# Side chains at the interface of a minibinder and a 2'-5' RNA ligase family protein

Target sequence: MYAVVAVFNPELERAIIEVWDELKEKEISAYASQVRDRRPHITLGDVQQLDPVRFSQDFVHYYRNHPPIEVRLASIGSFIHTGILYYSPVLSEELTALHRDFHKQFLPPDGNESSLYRPGRWIPHCTIANRLSTDEQLKAFKLVKDREIPQGTIAGLSLLDLRLPGEAPEIATVSFA

Starting binder sequence: MSFDELKLKEKVEKRNPYFKLSKVGDTFFVFVFQEIPGEEKKEQLDLAEELLKEFLEFYEKNS

Predicted structure:
Amino acid sequence: MYAVVAVFNPELERAIIEVWDELKEKEISAYASQVRDRRPHITLGDVQQLDPVRFSQDFVHYYRNHPPIEVRLASIGSFIHTGILYYSPVLSEELTALHRDFHKQFLPPDGNESSLYRPGRWIPHCTIANRLSTDEQLKAFKLVKDREIPQGTIAGLSLLDLRLPGEAPEIATVSFA
Amino acid sequence: MSFDELKLKEKVEKRNPYFKLSKVGDTFFVFVFQEIPGEEKKEQLDLAEELLKEFLEFYEKNS
């Protein structure tokens, strides 16, 4: 399995990492530690199989001149029964277009149209904690609800290799100009 | 969304306009919009915490 993720400018990335670190310090969630070198991100899509060399070349070439997208993580959300707490962005025209264009160019329909990463079903999110009990979700919400709203830019895209548990190496990265 | 879920959604959203319950496909989710006018922000976020508790406990008992 592989995923394409949007990544943030350094200031926004640090702001989310600070939330992750505090949740770990308070013993609420170790989400960030479950994967080596995990970075804050918004997933645009995933795919079971691709040719990583060819995909990476096309991917970097296509996006190398894409402008940064302003992003404001103005909502706190929870996927029910999953124990996941997340920030959700204001869904701008620019962010919607990025996601729709990515699927059109790189991930055409493959029979899994019920996926939450597909156009029309997408709930964009930046995960801050997972595997939370009910009590832990309340503790995590209490910790984050009064913080400043994280904001900055989507500064690039990365292709992640998800084939091995606990690892998500970036096998291709493109910085937005 | 079931009749009971729709009733819960209406009850919760009437109490706090910044707290939303929604469903896409088979996935339920709640979200709390944090862009709240400064004078009411603390009160509305504290209420959202209380509503989140009620909602999560409801689902725990009925799942």

The target is a 2'-5' RNA ligase family protein from Rossellomorea. The 63-residue binder pairs its second strand with the target's backbone from Ala74 to Ile80, and lays its second helix against the target helix running from Thr134 to Lys145.

All structures here are computed, and every change in binding is a prediction, not a measurement. Each mutant is made from, and compared with, the best design so far, called the incumbent. Edits always refer to the binder.

## 1. D46W

D46W is predicted to be neutral. The binder's Asp46 forms a salt bridge with target Lys145 but also lies near the like-charged target Asp146. Tryptophan makes no lasting contact, so losing an attraction and a repulsion together may even out. The starting design remains the incumbent.

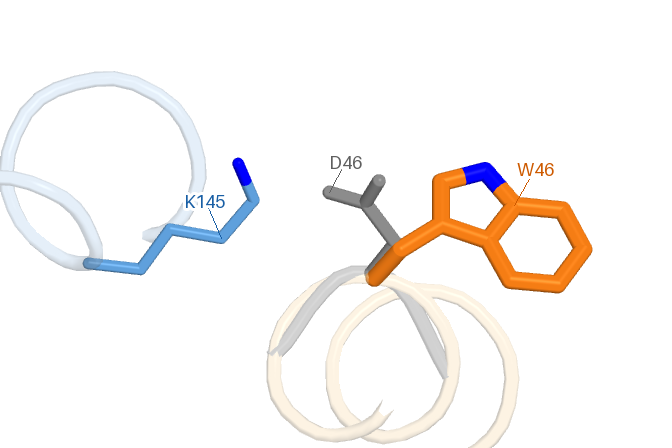
D46W beside target Lys145, with the old side chain in gray, the new one in orange and the target in blue. Here and below, any dashes link polar atoms that lie close in one sampled model; the text counts only contacts that most of the models share.

## 2. L45F

The L45F mutant is predicted to bind more weakly and is dropped. Either side chain reaches from the binder's helix to target Lys145, but binder Gln34 loses its hydrogen bond to that lysine's backbone, and binder Phe33 leaves target Ala74. The bulkier ring may disturb the packing around it.

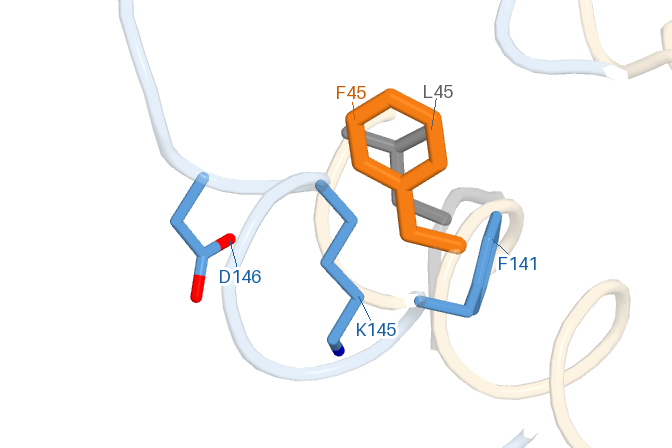
L45F with target Phe141, Lys145 and Asp146.

## 3. F33W and K53R

Together, F33W and K53R leave predicted binding about the same, and neither is kept. On the binder's strand, tryptophan retains the contact with target Ala74 and extends to target Val90, while binder Gln34 stops packing against that alanine. On the helix, arginine rests against target Leu138 as lysine does.

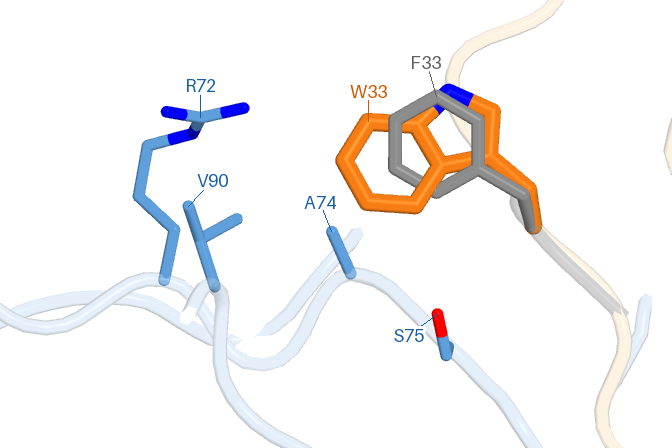
F33W with target Arg72, Ala74, Ser75 and Val90.

## 4. F29T and A48G

F29T with A48G is predicted to be deleterious, so the incumbent stands. The binder's Phe29 lies against target Phe79 and Ile123, whereas threonine reaches only Phe79. Binder residue 48 just grazes target Phe141 in both forms. Lost hydrophobic cover could explain the result, but so could glycine's tendency to loosen a helix.

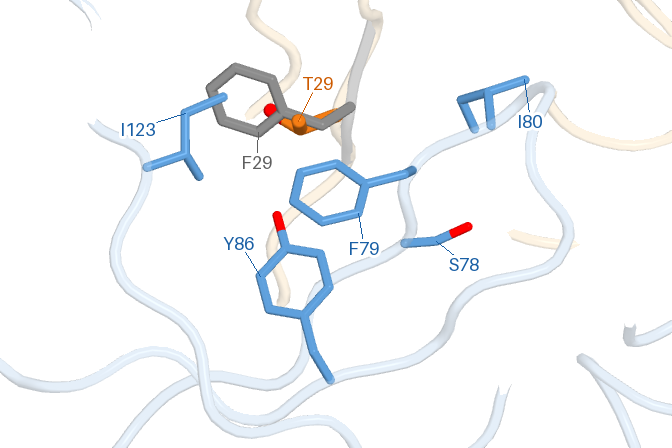
F29T with target Phe79, Ile123 and their neighbors.

## 5. F31E

The F31E mutant is predicted to bind more tightly and becomes the incumbent. Phe31, on the binder's pairing strand, touches target Ser75. Glutamate instead hydrogen-bonds to target Tyr86 and Ser88 and lies against the tyrosine. These hydroxyl-bearing residues probably suit a carboxylate better than a ring with no polar groups.

Nearby contacts shift too. For example, binder Thr27 now reaches target Ile123, and target Ile80 meets binder Leu56 while losing binder Phe28.

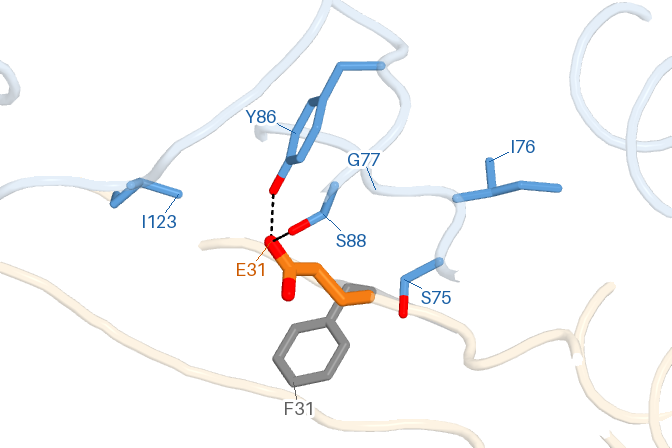
F31E among target residues including Ser75, Tyr86 and Ser88.

## 6. F33T and F55V

Combining F33T and F55V is predicted to be beneficial, and both join Glu31 in the new incumbent. The binder's Phe33 rests on target Ala74, while threonine only skims it and target Ser75. In the binder's helix, Phe55 has no stable contact in the preceding incumbent, but valine meets target Ile80.

Binder Phe28 also settles against target Ile80 and His81, though a few contacts elsewhere lapse. A better fit around that target loop is a plausible cause, but neither edit can be credited alone.

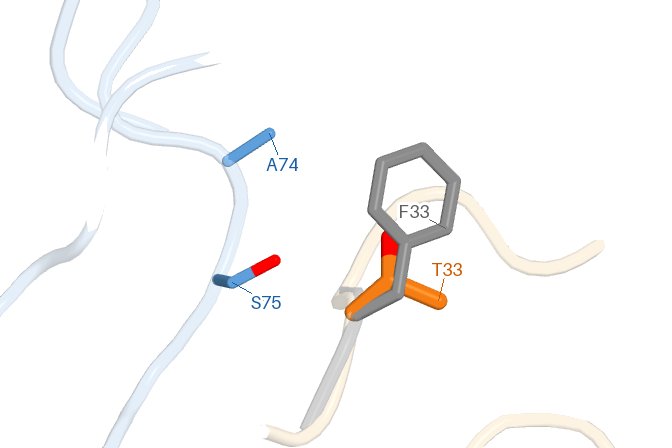
F33T beside target Ala74 and Ser75.

## 7. G25E and T33V

G25E plus T33V is predicted to be neutral and is not carried forward. In a binder loop, glutamate leans on target Arg121, which glycine hardly reaches, yet forms no salt bridge. Valine, like threonine, only brushes target Ala74 and Ser75, suggesting that the threonine hydroxyl matters little.

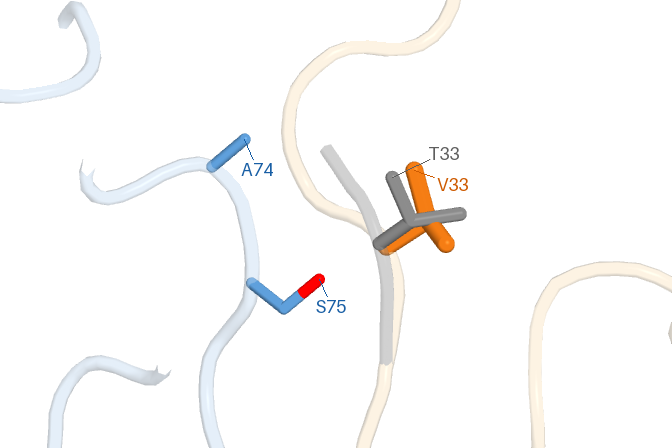
T33V beside target Ala74 and Ser75.

## 8. V32W and L56W

With V32W and L56W, the mutant is predicted to bind far more weakly and is discarded. Binder Trp32 keeps valine's backbone hydrogen bond to target Ile76 and its contact with target Phe141, and adds packing against the isoleucine. Binder Trp56 gives up leucine's contacts with target Ile80 and Thr134, reaches target Leu85, and hydrogen-bonds to target Ser78 and Gln137.

Meanwhile, binder Phe28 loses target His81 and binder Val30 loses target Ile80. The large rings may crowd the space where strand and helix meet the target, although their separate effects are unknown.

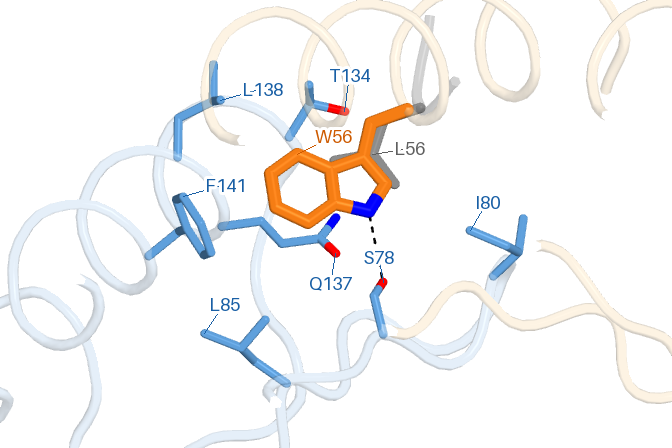
L56W among target residues including Ser78, Ile80, Leu85 and Gln137.

## 9. F28V and E35D

F28V and E35D make little predicted difference, and the incumbent stays. Valine preserves phenylalanine's backbone hydrogen bond to target Ile80 and its packing on target Ile80 and His81. The shorter aspartate loses glutamate's packing against target Arg72 and Ala74 but holds the salt bridge to the arginine, which may be enough.

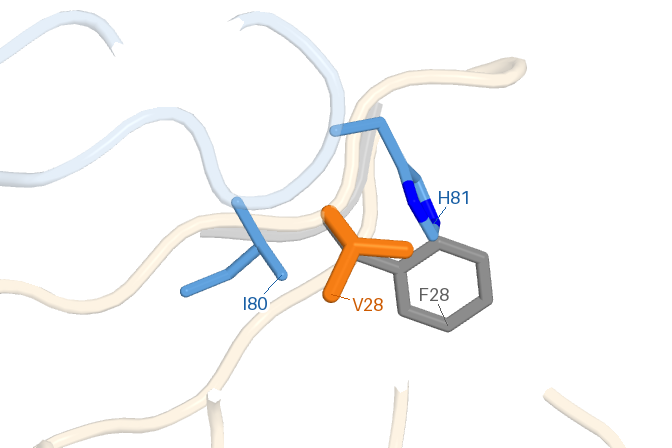
F28V with target Ile80 and His81.

## 10. S2T and V32A

The mutant carrying S2T and V32A is predicted to bind about as tightly as the incumbent and is set aside. Binder residue 2 has no regular target partner either way. Alanine, like valine, pairs with the backbone of target Ile76 and touches target Phe141, so a small side chain appears sufficient here.

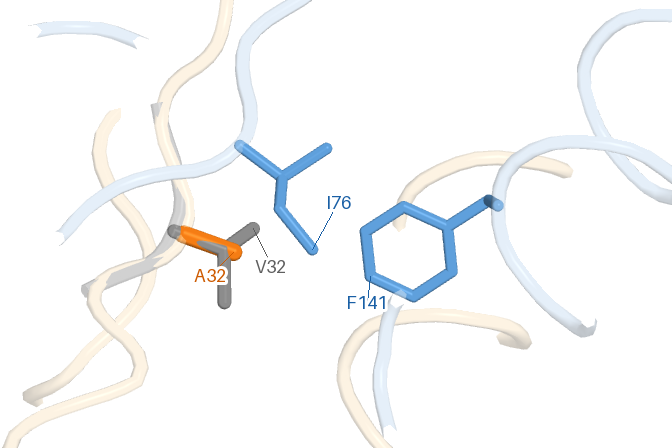
V32A with target Ile76 and Phe141.

## 11. T27V and E49L

T27V with E49L is predicted to be neutral, and neither is retained. On the binder's strand, valine adds target Leu116 to threonine's contacts with target Phe79 and Ile123. On the helix, leucine trades glutamate's salt bridge with target Lys145 for packing against target Leu138. Nonpolar contact may compensate for the lost charge pair.

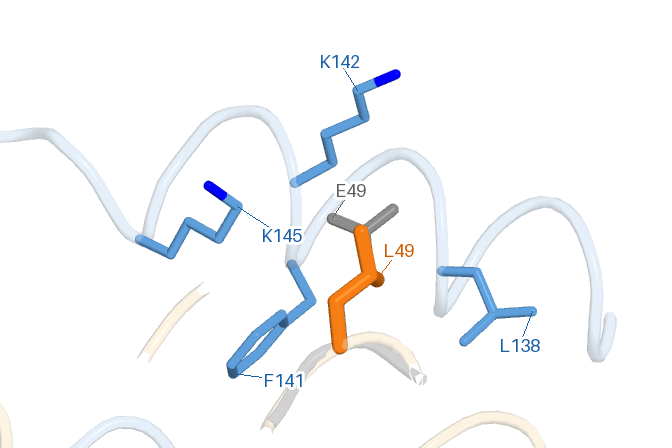
E49L with target Leu138, Phe141, Lys142 and Lys145.

## 12. Y59H

Predicted binding is essentially unchanged by Y59H, so tyrosine stays. Near the end of the binder's helix, both residues lie against target Ile80 and His81. The smaller ring seems to cover this loop adequately.

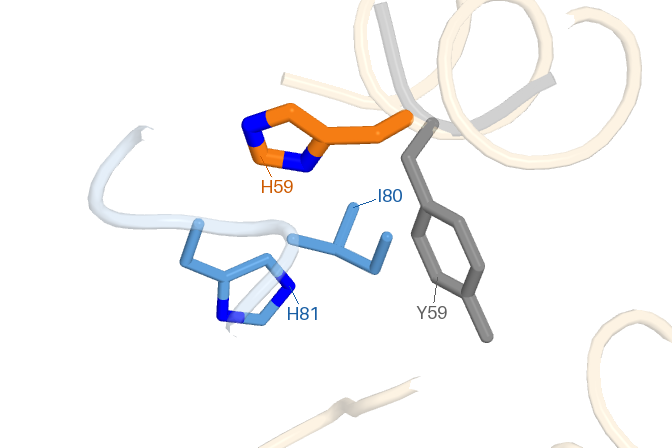
Y59H beside target Ile80 and His81.

## 13. Q44L

Q44L is predicted to be neutral and is not adopted. Neither side chain at this helix position engages the target consistently. Elsewhere, binder Glu49 loses its salt bridge with target Lys145, while the binder's strand gains packing against target Gly77 and Ser78, with no evident net effect.

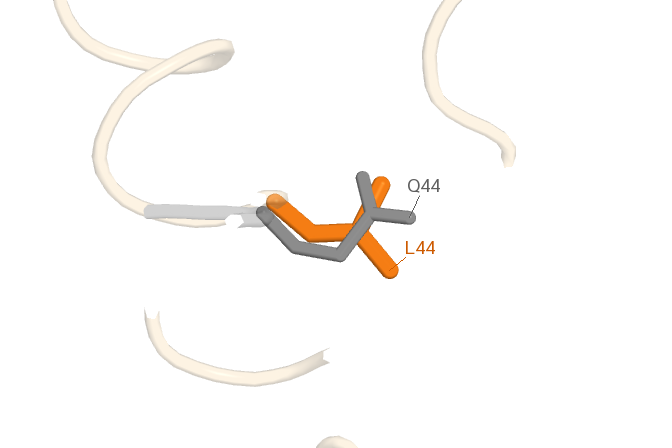
Q44L, with no target residue near enough to be drawn.

## 14. L21H

The L21H mutant is predicted to bind much like the incumbent, which remains in place. From the binder's first strand, leucine and histidine alike scarcely reach target Ile80, probably too little for their different polarity to matter.

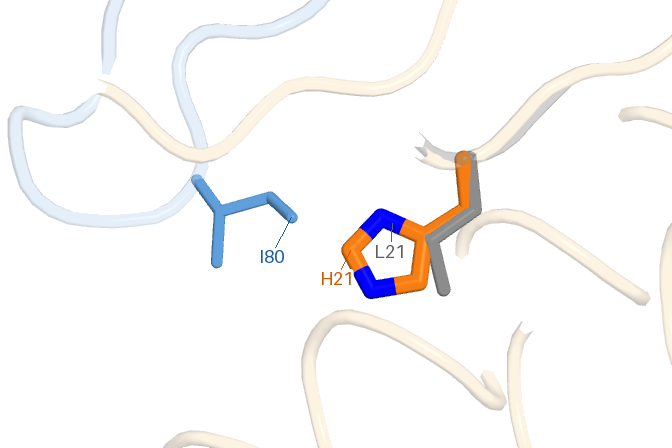
L21H near target Ile80.

## 15. E49L and K53E

E49L and K53E are predicted to be neutral as a pair and are left behind. Leucine again exchanges the salt bridge to target Lys145 for contact with target Leu138, keeping target Phe141 and Lys142. Binder residue 53 touches target Leu138 with either charge, while binder Leu56 slips off target Ile80.

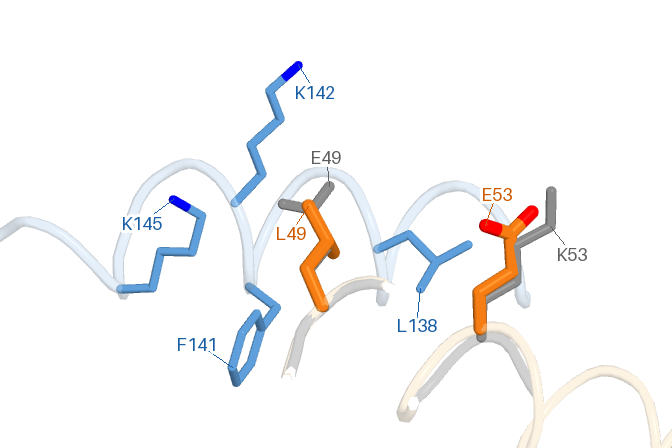
E49L and K53E with target Leu138, Phe141, Lys142 and Lys145.

## 16. V30T and E49D

V30T with E49D brings no clear change in predicted binding, so the incumbent holds. Threonine, branched like valine, keeps the backbone hydrogen bond to target Ser78 and the contact with target Ile80. Aspartate maintains the salt bridge to target Lys145 and also packs against it. Conserved shape and charge likely explain the tolerance.

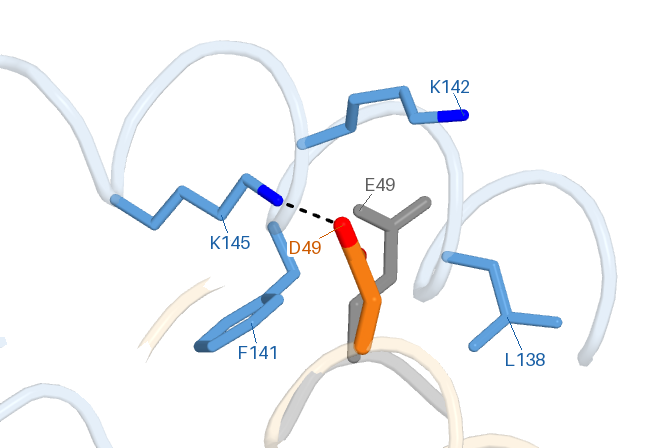
E49D with target Leu138, Phe141, Lys142 and Lys145.

## 17. V24K and L52P

The combination of V24K and L52P is predicted to be strongly deleterious and is rejected. Lysine keeps valine's contacts with target Arg121 and Ile123 and adds a hydrogen bond to the backbone of target Trp122. The binder's Leu52 sits against target Leu138 and Phe141, and proline loses both.

Proline also lacks the amide hydrogen needed for hydrogen bonding within a helix. That makes it the likelier cause, although no mutant separates the edits.

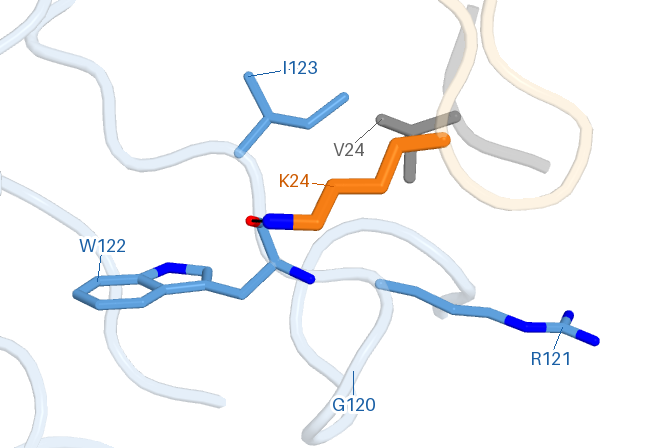
V24K with target Gly120, Arg121, Trp122 and Ile123.

## 18. K53E

On its own, K53E is predicted to be neutral, and lysine is retained. Glutamate touches target Leu138 just as lysine and arginine do. The contact probably uses the hydrocarbon stem these side chains share, whatever the charge at the tip.

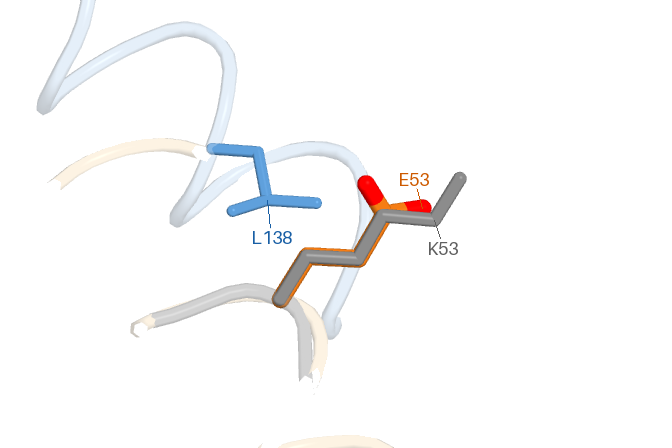
K53E beside target Leu138.

## The best design

The final incumbent carries F31E, F33T and F55V, and is predicted to bind far more tightly than the starting design.

Final sequence: MSFDELKLKEKVEKRNPYFKLSKVGDTFFVEVTQEIPGEEKKEQLDLAEELLKEVLEFYEKNS

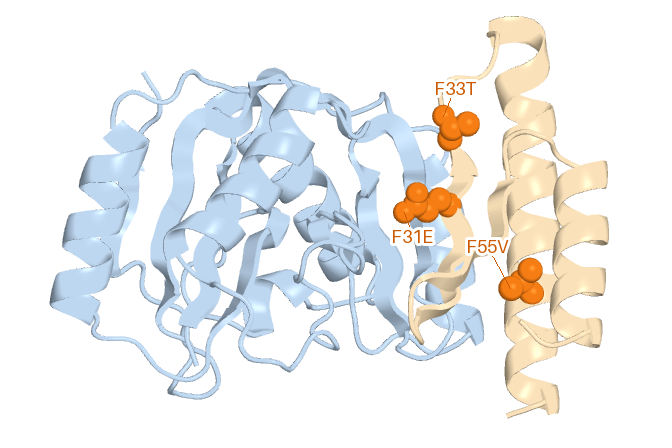
The final complex, with the target in pale blue, the binder in pale orange and side chains that differ from the start as orange spheres.

## What this target wants from a binder

The predictions favor backbone pairing from binder residues 28, 30, 32 and 34 to target Ile80, Ser78, Ile76 and Ala74. The clearest side-chain preference is for glutamate over phenylalanine at binder position 31, facing target Tyr86 and Ser88. Threonine at binder position 33 and valine at 55 are favored as a pair over phenylalanines.

Hydrophobic side chains carry much of the remaining modelled interface: binder Phe29 against target Phe79 and Ile123, binder Leu52 against target Leu138 and Phe141, and binder Val55 and Leu56 against target Ile80. Binder positions 28, 32 and 59 accept smaller residues, and the charges at 46, 49 and 53 appear replaceable.

The predictions argue against phenylalanine at binder position 45 and, strongly, against tryptophans at 32 and 56 together. They also suggest avoiding a small residue at binder position 29 and glycine or proline within the contacting helix, though each of these is seen only alongside another edit.